# A nanobody on the helical face of a DUF4296 domain, residue by residue

## The starting complex

The target is a DUF4296 domain-containing protein from Bacteroidota, and the sequence used may be only one domain of it. The binder is a nanobody, a single antibody domain that reaches its target mainly through three loops, CDR1, CDR2 and CDR3. Both chains are numbered sequentially from their first residue, not by an antibody scheme.

Target sequence: MKKLNVLILVFWLWSCNEKLLEKPDNLIEKEKMVQILTDVAIVNAAKITNVSILRDNNIDPMAYVFERHGIDSLQFVESDRYYASLPAEYEEIYLKVEAVLEGRQKEFEDAKAKKDSLMRLEAERKQKAAKKLKDSLR

Starting nanobody: QVQLQESGGGLVQAGGSLRLSCAASGTISRILLAGWYRQAPGKEREFVATITLNGNTYYADSVKGRFTISRDNAKNTVYLQMNSLKPEDTAVYYCAVSLFFGAGTIYWGQGTQVTVSS

Predicted starting complex, target first:
């Protein structure tokens, strides 16, 4: 009991001696990082959902994300690693990205529901028109 | 170093059930997105199921209604509950995980064999 508690405390102190990650000179600002990580999440969702994209090494949608935001891969990797090492920054960025993705999901669902409703109405109109024509030929 | 630990595969009779697990370790990053894929001998790897950050799920038509993907964020683990198993479900099953912080990397498990006997 006492020896276990001392071992846990000593191990914790050794962890405190680890060198903290240095802030990159070209650190991506948090607000911009939220937008980039949102796009990364969307891109990775497309890649995971479609097996042919996962097999096709000639498609690099991450390069498109980097170009869109005016950043390069090294800048992104270093910024990503830095923010991931800071629990408070991690949580703030995570919650903001989650909120953006939730809003976009709702927007997509609303658009799909509208499209499906219009397709049902058109199908009903065609069905009624076909029935009316059939009845008039009798 | 991010590692995926897959488990839960094995041999089962048709009509039986298995639960696959995929746990991400070596990171404090949460799972952003995860999926299950399968590959039968001589066939291409095919999509089985995926689960998003917000818990929304998507399934291949061949497994819809029989398989359920879920996640436990506290354990950084994704599950695939496979019910009403058929011989056609025989394959190596792979999990794929995207972490919130991971520089856009998709991590793949080593695969777990599922064999459904008639």
């Amino acid at each position: 009991m006492k020896k276990l508690n001392v071992l846990i405390l000593v191990f914790w102190l050794w962890s405190c001696n680890e060198k903290l990650l240095e802030k990159p000179d070209n650190l991506i600002e948090k607000e911009k990082m939220v937008q980039i990580l949102t796009d990364v999440a969307i891109v990775n969702a497309a890649k995971i959902t479609n097996v042919s994209i996962l097999r096709d090494n000639n498609i690099d949608p991450m390069a498109y994300v980097f170009e869109r935001h005016g950043i390069d891969s090294l800048q992104f990797v270093e910024s990503d690693r830095y923010y991931a090492s800071l629990p408070a920054e991690y949580e703030e960025i995570y919650l903001k990205v989650e909120a953006v993705l939730e809003g976009r999901q709702k927007e997509f669902e609303d658009a799909k529901a509208k499209k499906d409703s219009l397709m049902r109405l058109e199908a009903e109109r065609k069905q009624k028109a076909a029935k009316k024509l059939k009845d008039s030929l009798r | 170093q991010v590692q995926l630990q897959e488990s839960g595969g094995g041999l089962v009779q048709a009509g039986g059930s298995l639960r696959l697990s995929c746990a991400a370790s070596g990171t404090i990053s949460r799972i952003l997105l995860a999926g299950w894929y399968r590959q039968a001998p001589g066939k291409e790897r095919e999509f089985v199921a995926t689960i998003t950050l917000n818990g929304n799920t998507y399934y291949a038509d061949s497994v819809k209604g029989r398989f359920t993907i879920s996640r436990d964020n506290a354990k950084n683990t994704v599950y695939l509950q496979m019910n009403s198993l058929k011989p056609e479900d025989t394959a190596v099953y792979y999990c794929a995980v995207s972490l919130f912080f991971g520089a856009g990397t998709i991590y793949w498990g080593q695969g777990t064999q599922v064999t459904v006997s008639s």

Every structure and every binding outcome below was computed by a prediction model; none was measured in the laboratory.

In the starting model, the nanobody sat across a group of target helices. CDR3 supplied the greasy center: binder Phe100 packed on target Leu37, Ile93, Tyr94 and Val97, while binder Phe101 reached Leu37, Asp80, Tyr83, Ala84, Tyr90 and Ile93. Nearby, Ile106 lay against target Asn44, Lys47 and Ile48, and Ser98 hydrogen-bonded to Asn44. From CDR1, Leu33 packed on Asn44, Ala45 and Ile48, and Arg30 formed a salt bridge with Glu91. CDR2 lay toward the target's Glu98, with Leu53 touching that residue and Tyr94. This was the first working design, the reference for comparison; any variant predicted to do better would take its place.

## CDR2 and CDR1 against the helices

Carrying Asn54→Ile, the binder was predicted to bind far worse than the working design. Asn54 is in CDR2, where it only grazed target Glu98, Leu101 and Glu102. The model could not place the variant with confidence, so there are no new contacts to read. A plausible inference is that a greasy side chain suits this partly acidic edge less well than a polar one. The working design kept Asn54.

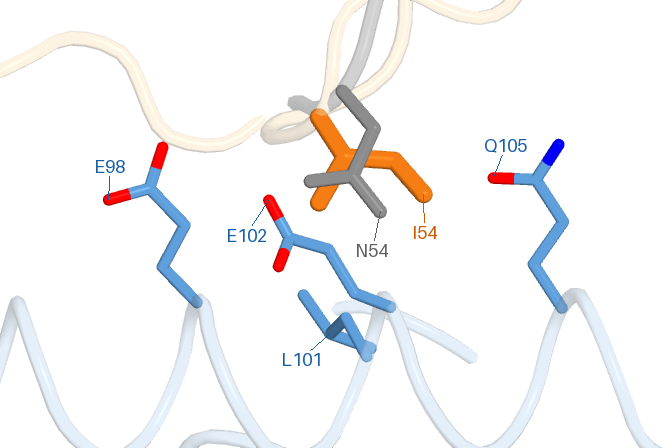
Close-up of Asn54→Ile near target Glu98, Leu101, Glu102 and Gln105, with the old side chain gray, the new one orange and the target's residues blue. Only one of the repeated predictions is pictured each time, with dashes for its possible hydrogen bonds; the text counts only contacts that most of the models share.

The variant with Ile28→Trp and Leu33→Ile was predicted to bind the target more avidly than the working design. Both residues are in CDR1. Ile28 had made only slight contact with target Ala84 and Tyr90; Trp28 packed on both, and its side chain hydrogen-bonded to the backbone of Ala84. Ile33 kept its packing on Ala45 and Ile48 but gave up Asn44. Elsewhere, the backbone hydrogen bond from binder Gly102 to target Asp80 disappeared. Trp28's larger aromatic surface may have helped, but the mutations came together and their effects cannot be separated. Both were carried forward.

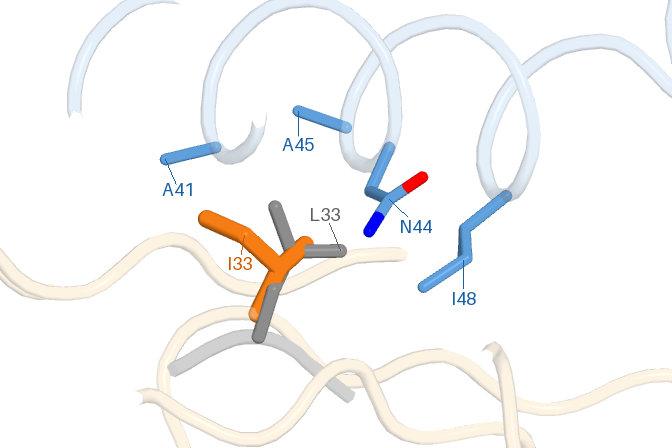
Close-up of Leu33→Ile beside target Ala41, Asn44, Ala45 and Ile48.

In the event of Thr52→Ile, affinity was expected to fall sharply. Thr52, in CDR2, had no steady contact with the target, and the variant had no reliable modelled placement. The contacts therefore offer no explanation. Thr52 stayed.

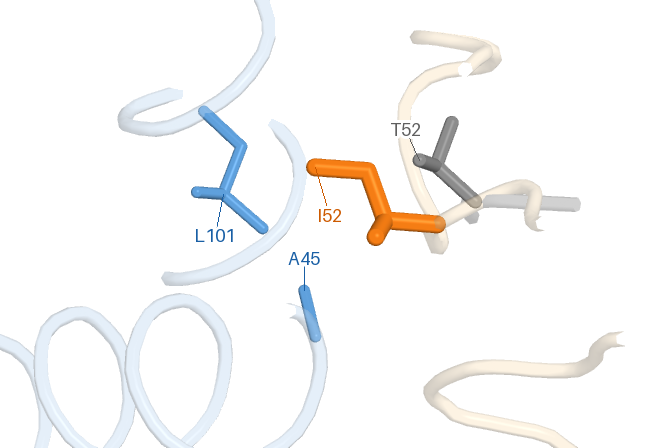
Close-up of Thr52→Ile, with target Ala45 and Leu101 drawn.

## The CDR3 loop

Carrying Gly104→Asn and Ile106→Thr together, the binder was predicted to bind much more weakly than the working design. Gly104 had used its backbone to hydrogen-bond to target Asn44, and Ile106 had packed on Asn44, Lys47 and Ile48. No trustworthy pose emerged for the pair. Threonine is smaller and more polar than isoleucine, which may have cost packing against Ile48, but the larger side chain at 104 could equally have mattered. Neither mutation was kept.

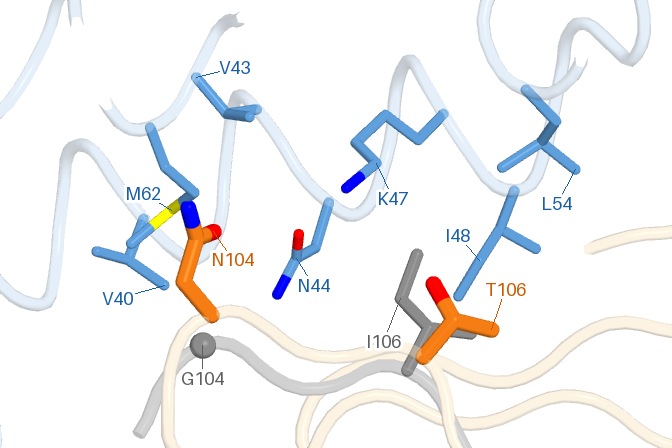
Gly104→Asn and Ile106→Thr, with the variant laid onto the earlier design's pose near target Val40, Val43, Asn44, Lys47, Ile48, Leu54 and Met62.

The Phe101→Gln variant was predicted to bind far less avidly than the working design. Phe101 had the broadest set of contacts in CDR3, packing on target Leu37, Asp80, Tyr83, Ala84, Tyr90 and Ile93. With glutamine, the model lost confidence in how the partners fit together. The likely reason is that a polar, non-aromatic side chain is a poor substitute in largely greasy, aromatic surroundings. Phe101 remained.

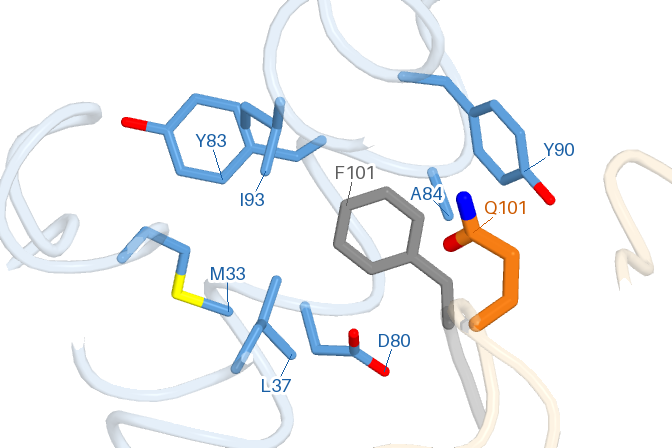
Phe101→Gln, with the variant laid onto the earlier design's pose near target Met33, Leu37, Asp80, Tyr83, Ala84, Tyr90 and Ile93.

## Positions 52 and 33

In the event of Thr52→Leu, affinity was expected to increase. Where Thr52 had lacked a steady partner, Leu52 packed on the target's Phe108, a sensible pairing of two hydrophobic side chains. Binder Ile33 also gained contact with target Ala41, and Ala103 with Val77. Greasiness alone cannot be the rule here, because isoleucine is also hydrophobic and was predicted to do badly in the same working design; the difference may lie in side-chain shape. Leu52 was carried forward.

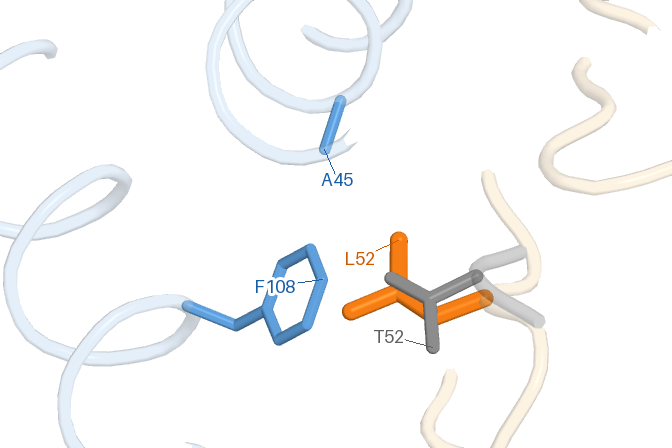
Close-up of Thr52→Leu, with target Ala45 and Phe108 drawn.

Carrying Ile33→Val, the binder was predicted to bind far worse than the updated working design. Val33 still packed on target Ala41, Ala45 and Ile48, exactly the residues Ile33 had touched. The changes appeared in CDR3, where Phe101 lost Leu37, Tyr83 and Ile93 while Ala103 gained Val40. Valine is slightly smaller, so it may have filled the space less fully, though that hardly accounts for so large a drop. Ile33 stayed.

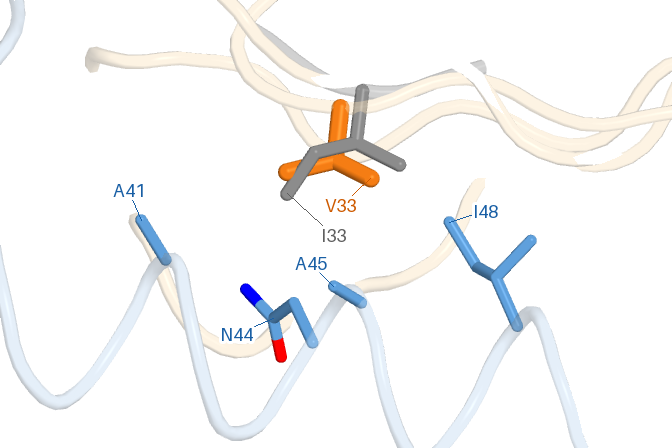
Close-up of Ile33→Val beside target Ala41, Asn44, Ala45 and Ile48.

## The tip of CDR3

The Phe101→Gln variant, now tested alongside Leu52, was predicted to bind the target far less avidly than the working design. This time there was a pose to inspect. Gln101 made only light contact with Asp80, Ala84 and Tyr90, in place of Phe101's broad packing. Its neighbor Phe100 lost Leu37 and Val97, and Ala103 lost Val77. New contacts from Leu32 to Tyr94 and from Leu53 to Leu101 apparently did not compensate. The loss of greasy, aromatic surface is again the simplest inference. Phe101 was retained.

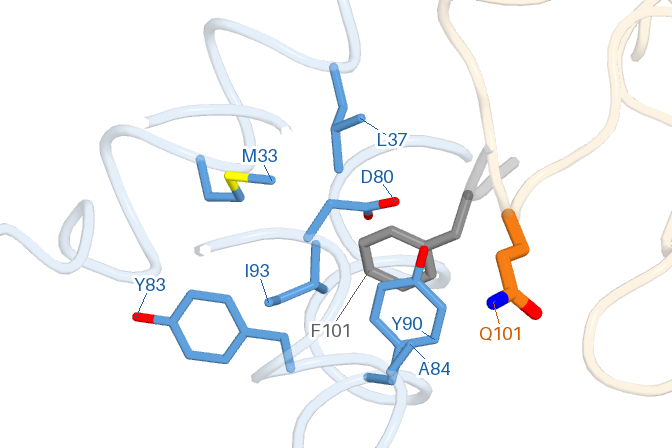
Close-up of Phe101→Gln near target Met33, Leu37, Asp80, Tyr83, Ala84, Tyr90 and Ile93.

In the event of Phe100→Leu, affinity was expected to rise. Leu100 packed on the same five target residues as Phe100: Leu37, Tyr90, Ile93, Tyr94 and Val97. Leu32 gained contact with Tyr94, and the side chain of Tyr37 gained a hydrogen bond to the backbone of Lys47, while Ala103 lost Val77. Leucine is smaller but still hydrophobic, so it may simply fit this greasy patch better. Leu100 joined the working design.

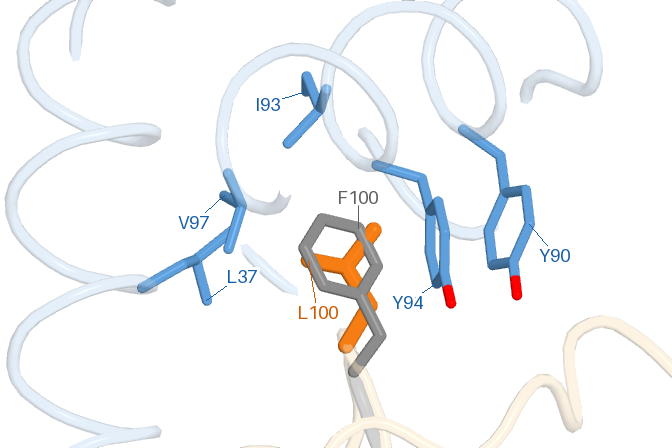
Close-up of Phe100→Leu near target Leu37, Tyr90, Ile93, Tyr94 and Val97.

Carrying Phe101→Gln beside the new Leu100, the binder was predicted to bind far worse than the working design. Phe101 had still been packing on all six of its target residues, from Leu37 to Ile93. The glutamine version had no dependable placement, so its own contacts cannot be described. The same mismatch in polarity would fit this result, and Phe101 was kept.

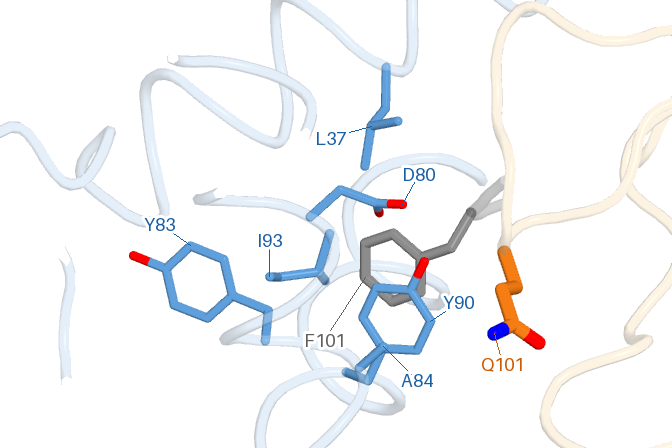
Close-up of Phe101→Gln near target Leu37, Asp80, Tyr83, Ala84, Tyr90 and Ile93.

## CDR1 and its CDR3 neighbors

The Ile33→Val variant, revisited with Leu100 present, was predicted to bind less avidly than the working design. Ile33 had packed on target Ala41 and Ala45; Val33 packed on Ala45 and Ile48. Leu100 lost Ile93, and Tyr37 lost its hydrogen bond to the Lys47 backbone. There were gains too: a backbone hydrogen bond from Trp28 to Tyr90, and packing of Leu53 on Tyr94 and Leu101. Valine's smaller size remains a reasonable, unproven explanation. Ile33 stayed.

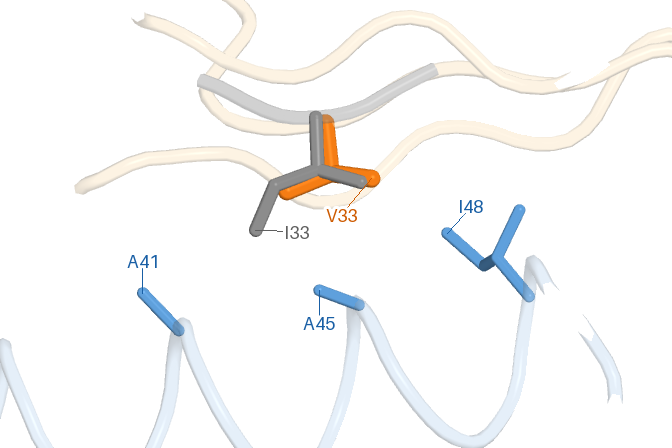
Close-up of Ile33→Val beside target Ala41, Ala45 and Ile48.

In the event of Leu100→Ser, affinity was expected to drop steeply. Leu100 had covered Leu37, Tyr90, Ile93, Tyr94 and Val97. Serine is small and polar, so it probably could not replace that hydrophobic surface; the model gave no confident arrangement for the variant. Leu100 was retained.

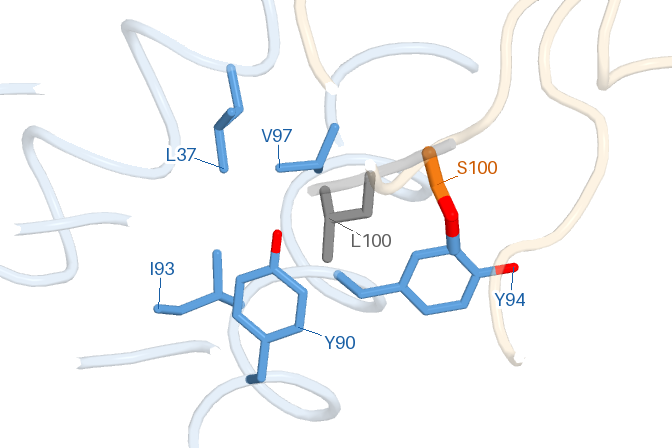
Close-up of Leu100→Ser near target Leu37, Tyr90, Ile93, Tyr94 and Val97.

Carrying Ala34→Leu, the binder was predicted to bind worse than the working design. Residue 34, at the end of CDR1, had only marginal contact with target Ile48 before and after the change. The one recorded loss was elsewhere, a hydrogen bond from binder Thr50 to target Thr49. The bulkier leucine may have disturbed its surroundings, but the contacts do not establish this. Ala34 stayed.

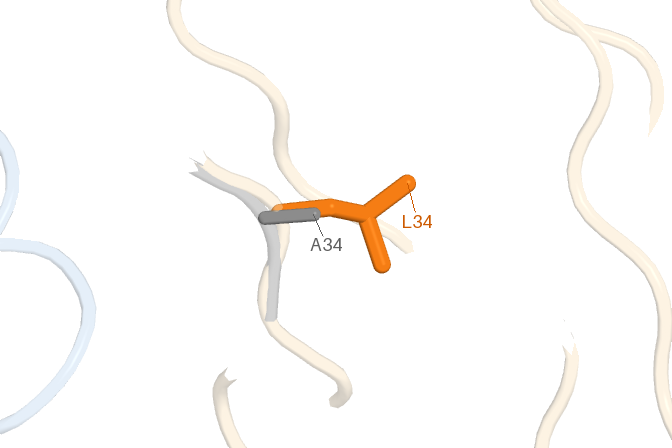
Close-up of Ala34→Leu, with no target residue close enough to be drawn.

## From Asn44 to the acidic edge

The Ser98→Tyr variant was predicted to bind the target less avidly than the working design. In CDR3, Ser98 had both packed on and hydrogen-bonded to target Asn44. Tyr98 packed more widely, on Val40, Ala41 and Asn44, but lost that hydrogen bond. Asn54 also lost Gln105, and Leu100 lost Tyr90, despite a new backbone hydrogen bond from Ile31 to Tyr94 and packing of Leu32 on Leu101. Perhaps the small polar side chain suited Asn44 better than the large aromatic one. Ser98 remained.

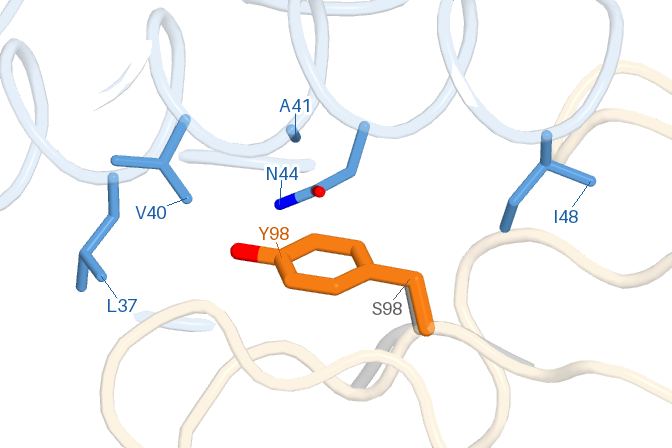
Close-up of Ser98→Tyr near target Leu37, Val40, Ala41, Asn44 and Ile48.

In the event of Leu53→Phe, affinity was expected to stay about the same. Leu53, in CDR2, had packed on target Glu98; the larger Phe53 also reached Leu101 and Glu102. Ile31 gained a backbone hydrogen bond to Tyr94, while Asn54 lost Gln105 and Leu100 lost Tyr90. These gains and losses may roughly have offset one another. Leu53 was kept.

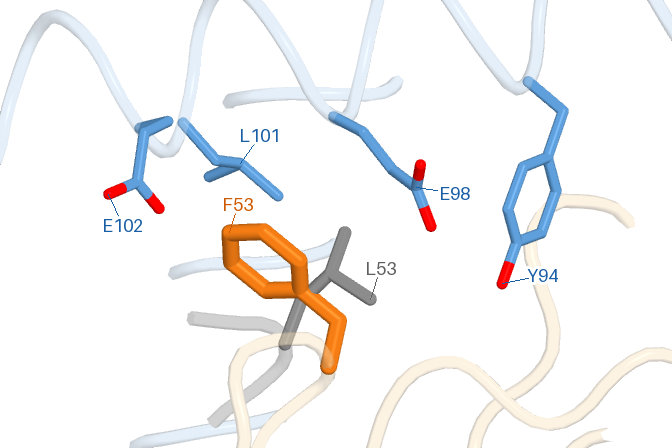
Close-up of Leu53→Phe near target Tyr94, Glu98, Leu101 and Glu102.

Carrying Tyr58→Asn and Phe101→Gln together, the binder was predicted to bind far worse than the working design. Residue 58, in CDR2, touched target Thr49 only lightly in either form. Gln101 merely brushed Tyr90 and Tyr94, where Phe101 had packed broadly. Three other contacts also went: Leu32 with Tyr94, and the hydrogen bonds from Tyr37 to the Lys47 backbone and from Thr50 to Thr49. Trp28 gained Glu91, and the Ala103 backbone gained a hydrogen bond to Asn44. Phe101→Gln alone had been predicted to do similar harm in this working design, so any contribution from Tyr58→Asn is unresolved. Neither was adopted.

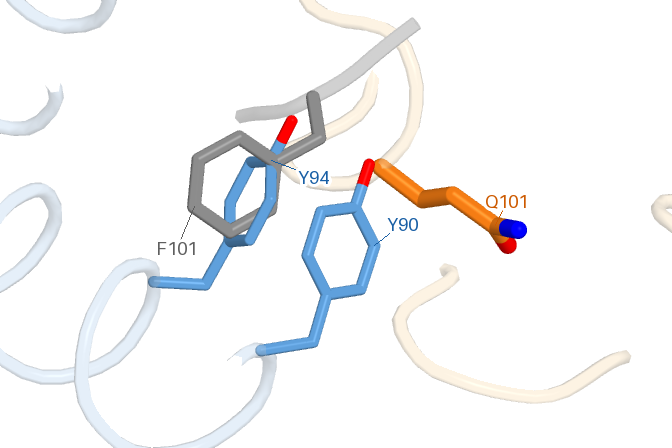
Close-up of Phe101→Gln near target Tyr90 and Tyr94, with the old binder laid onto the new pose.

## The final complex

The best design overall carried Ile28→Trp, Leu33→Ile, Thr52→Leu and Phe100→Leu, and was predicted to bind far better than the starting nanobody.

Final nanobody: QVQLQESGGGLVQAGGSLRLSCAASGTWSRILIAGWYRQAPGKEREFVATILLNGNTYYADSVKGRFTISRDNAKNTVYLQMNSLKPEDTAVYYCAVSLLFGAGTIYWGQGTQVTVSS

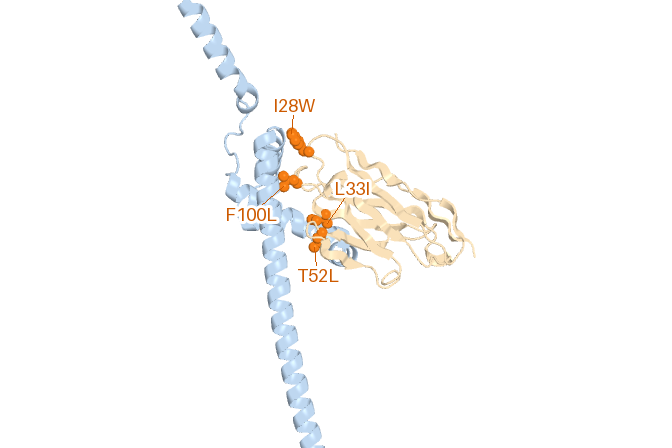
The whole final complex, with the target pale blue, the binder pale orange and the side chains that differ from the start shown as orange spheres.

## What this target wants from a binder

The predictions favor a hydrophobic CDR3 center. At 101, they consistently favor phenylalanine over glutamine against Leu37, Tyr83, Ala84, Tyr90 and Ile93. At 100, leucine was preferred to phenylalanine, and serine fared far worse, so this position appears to need a greasy side chain of moderate size.

Around Asn44, Ala45 and Ile48, the predictions favor isoleucine over valine at 33, and a small polar serine over tyrosine at 98. Gly104 and Ile106 are best left alone for now, although their separate roles remain untested. Trp28 looks useful beside Ala84 and Tyr90, but it arrived together with Ile33, so its own share of the predicted gain is unknown.

In CDR2, leucine at 52 was favored where isoleucine was not, a warning against treating hydrophobic residues as interchangeable. Asn54 is better kept polar than changed to isoleucine; in the final model it hydrogen-bonds to Gln105. Position 53 seems to tolerate either leucine or phenylalanine. Ala34 is better left small, even though it hardly touches the target.

The main things to avoid are polar replacements in the CDR3 center and the assumption that more contacts mean stronger predicted binding: Tyr98 gained packing partners and was still predicted to be worse.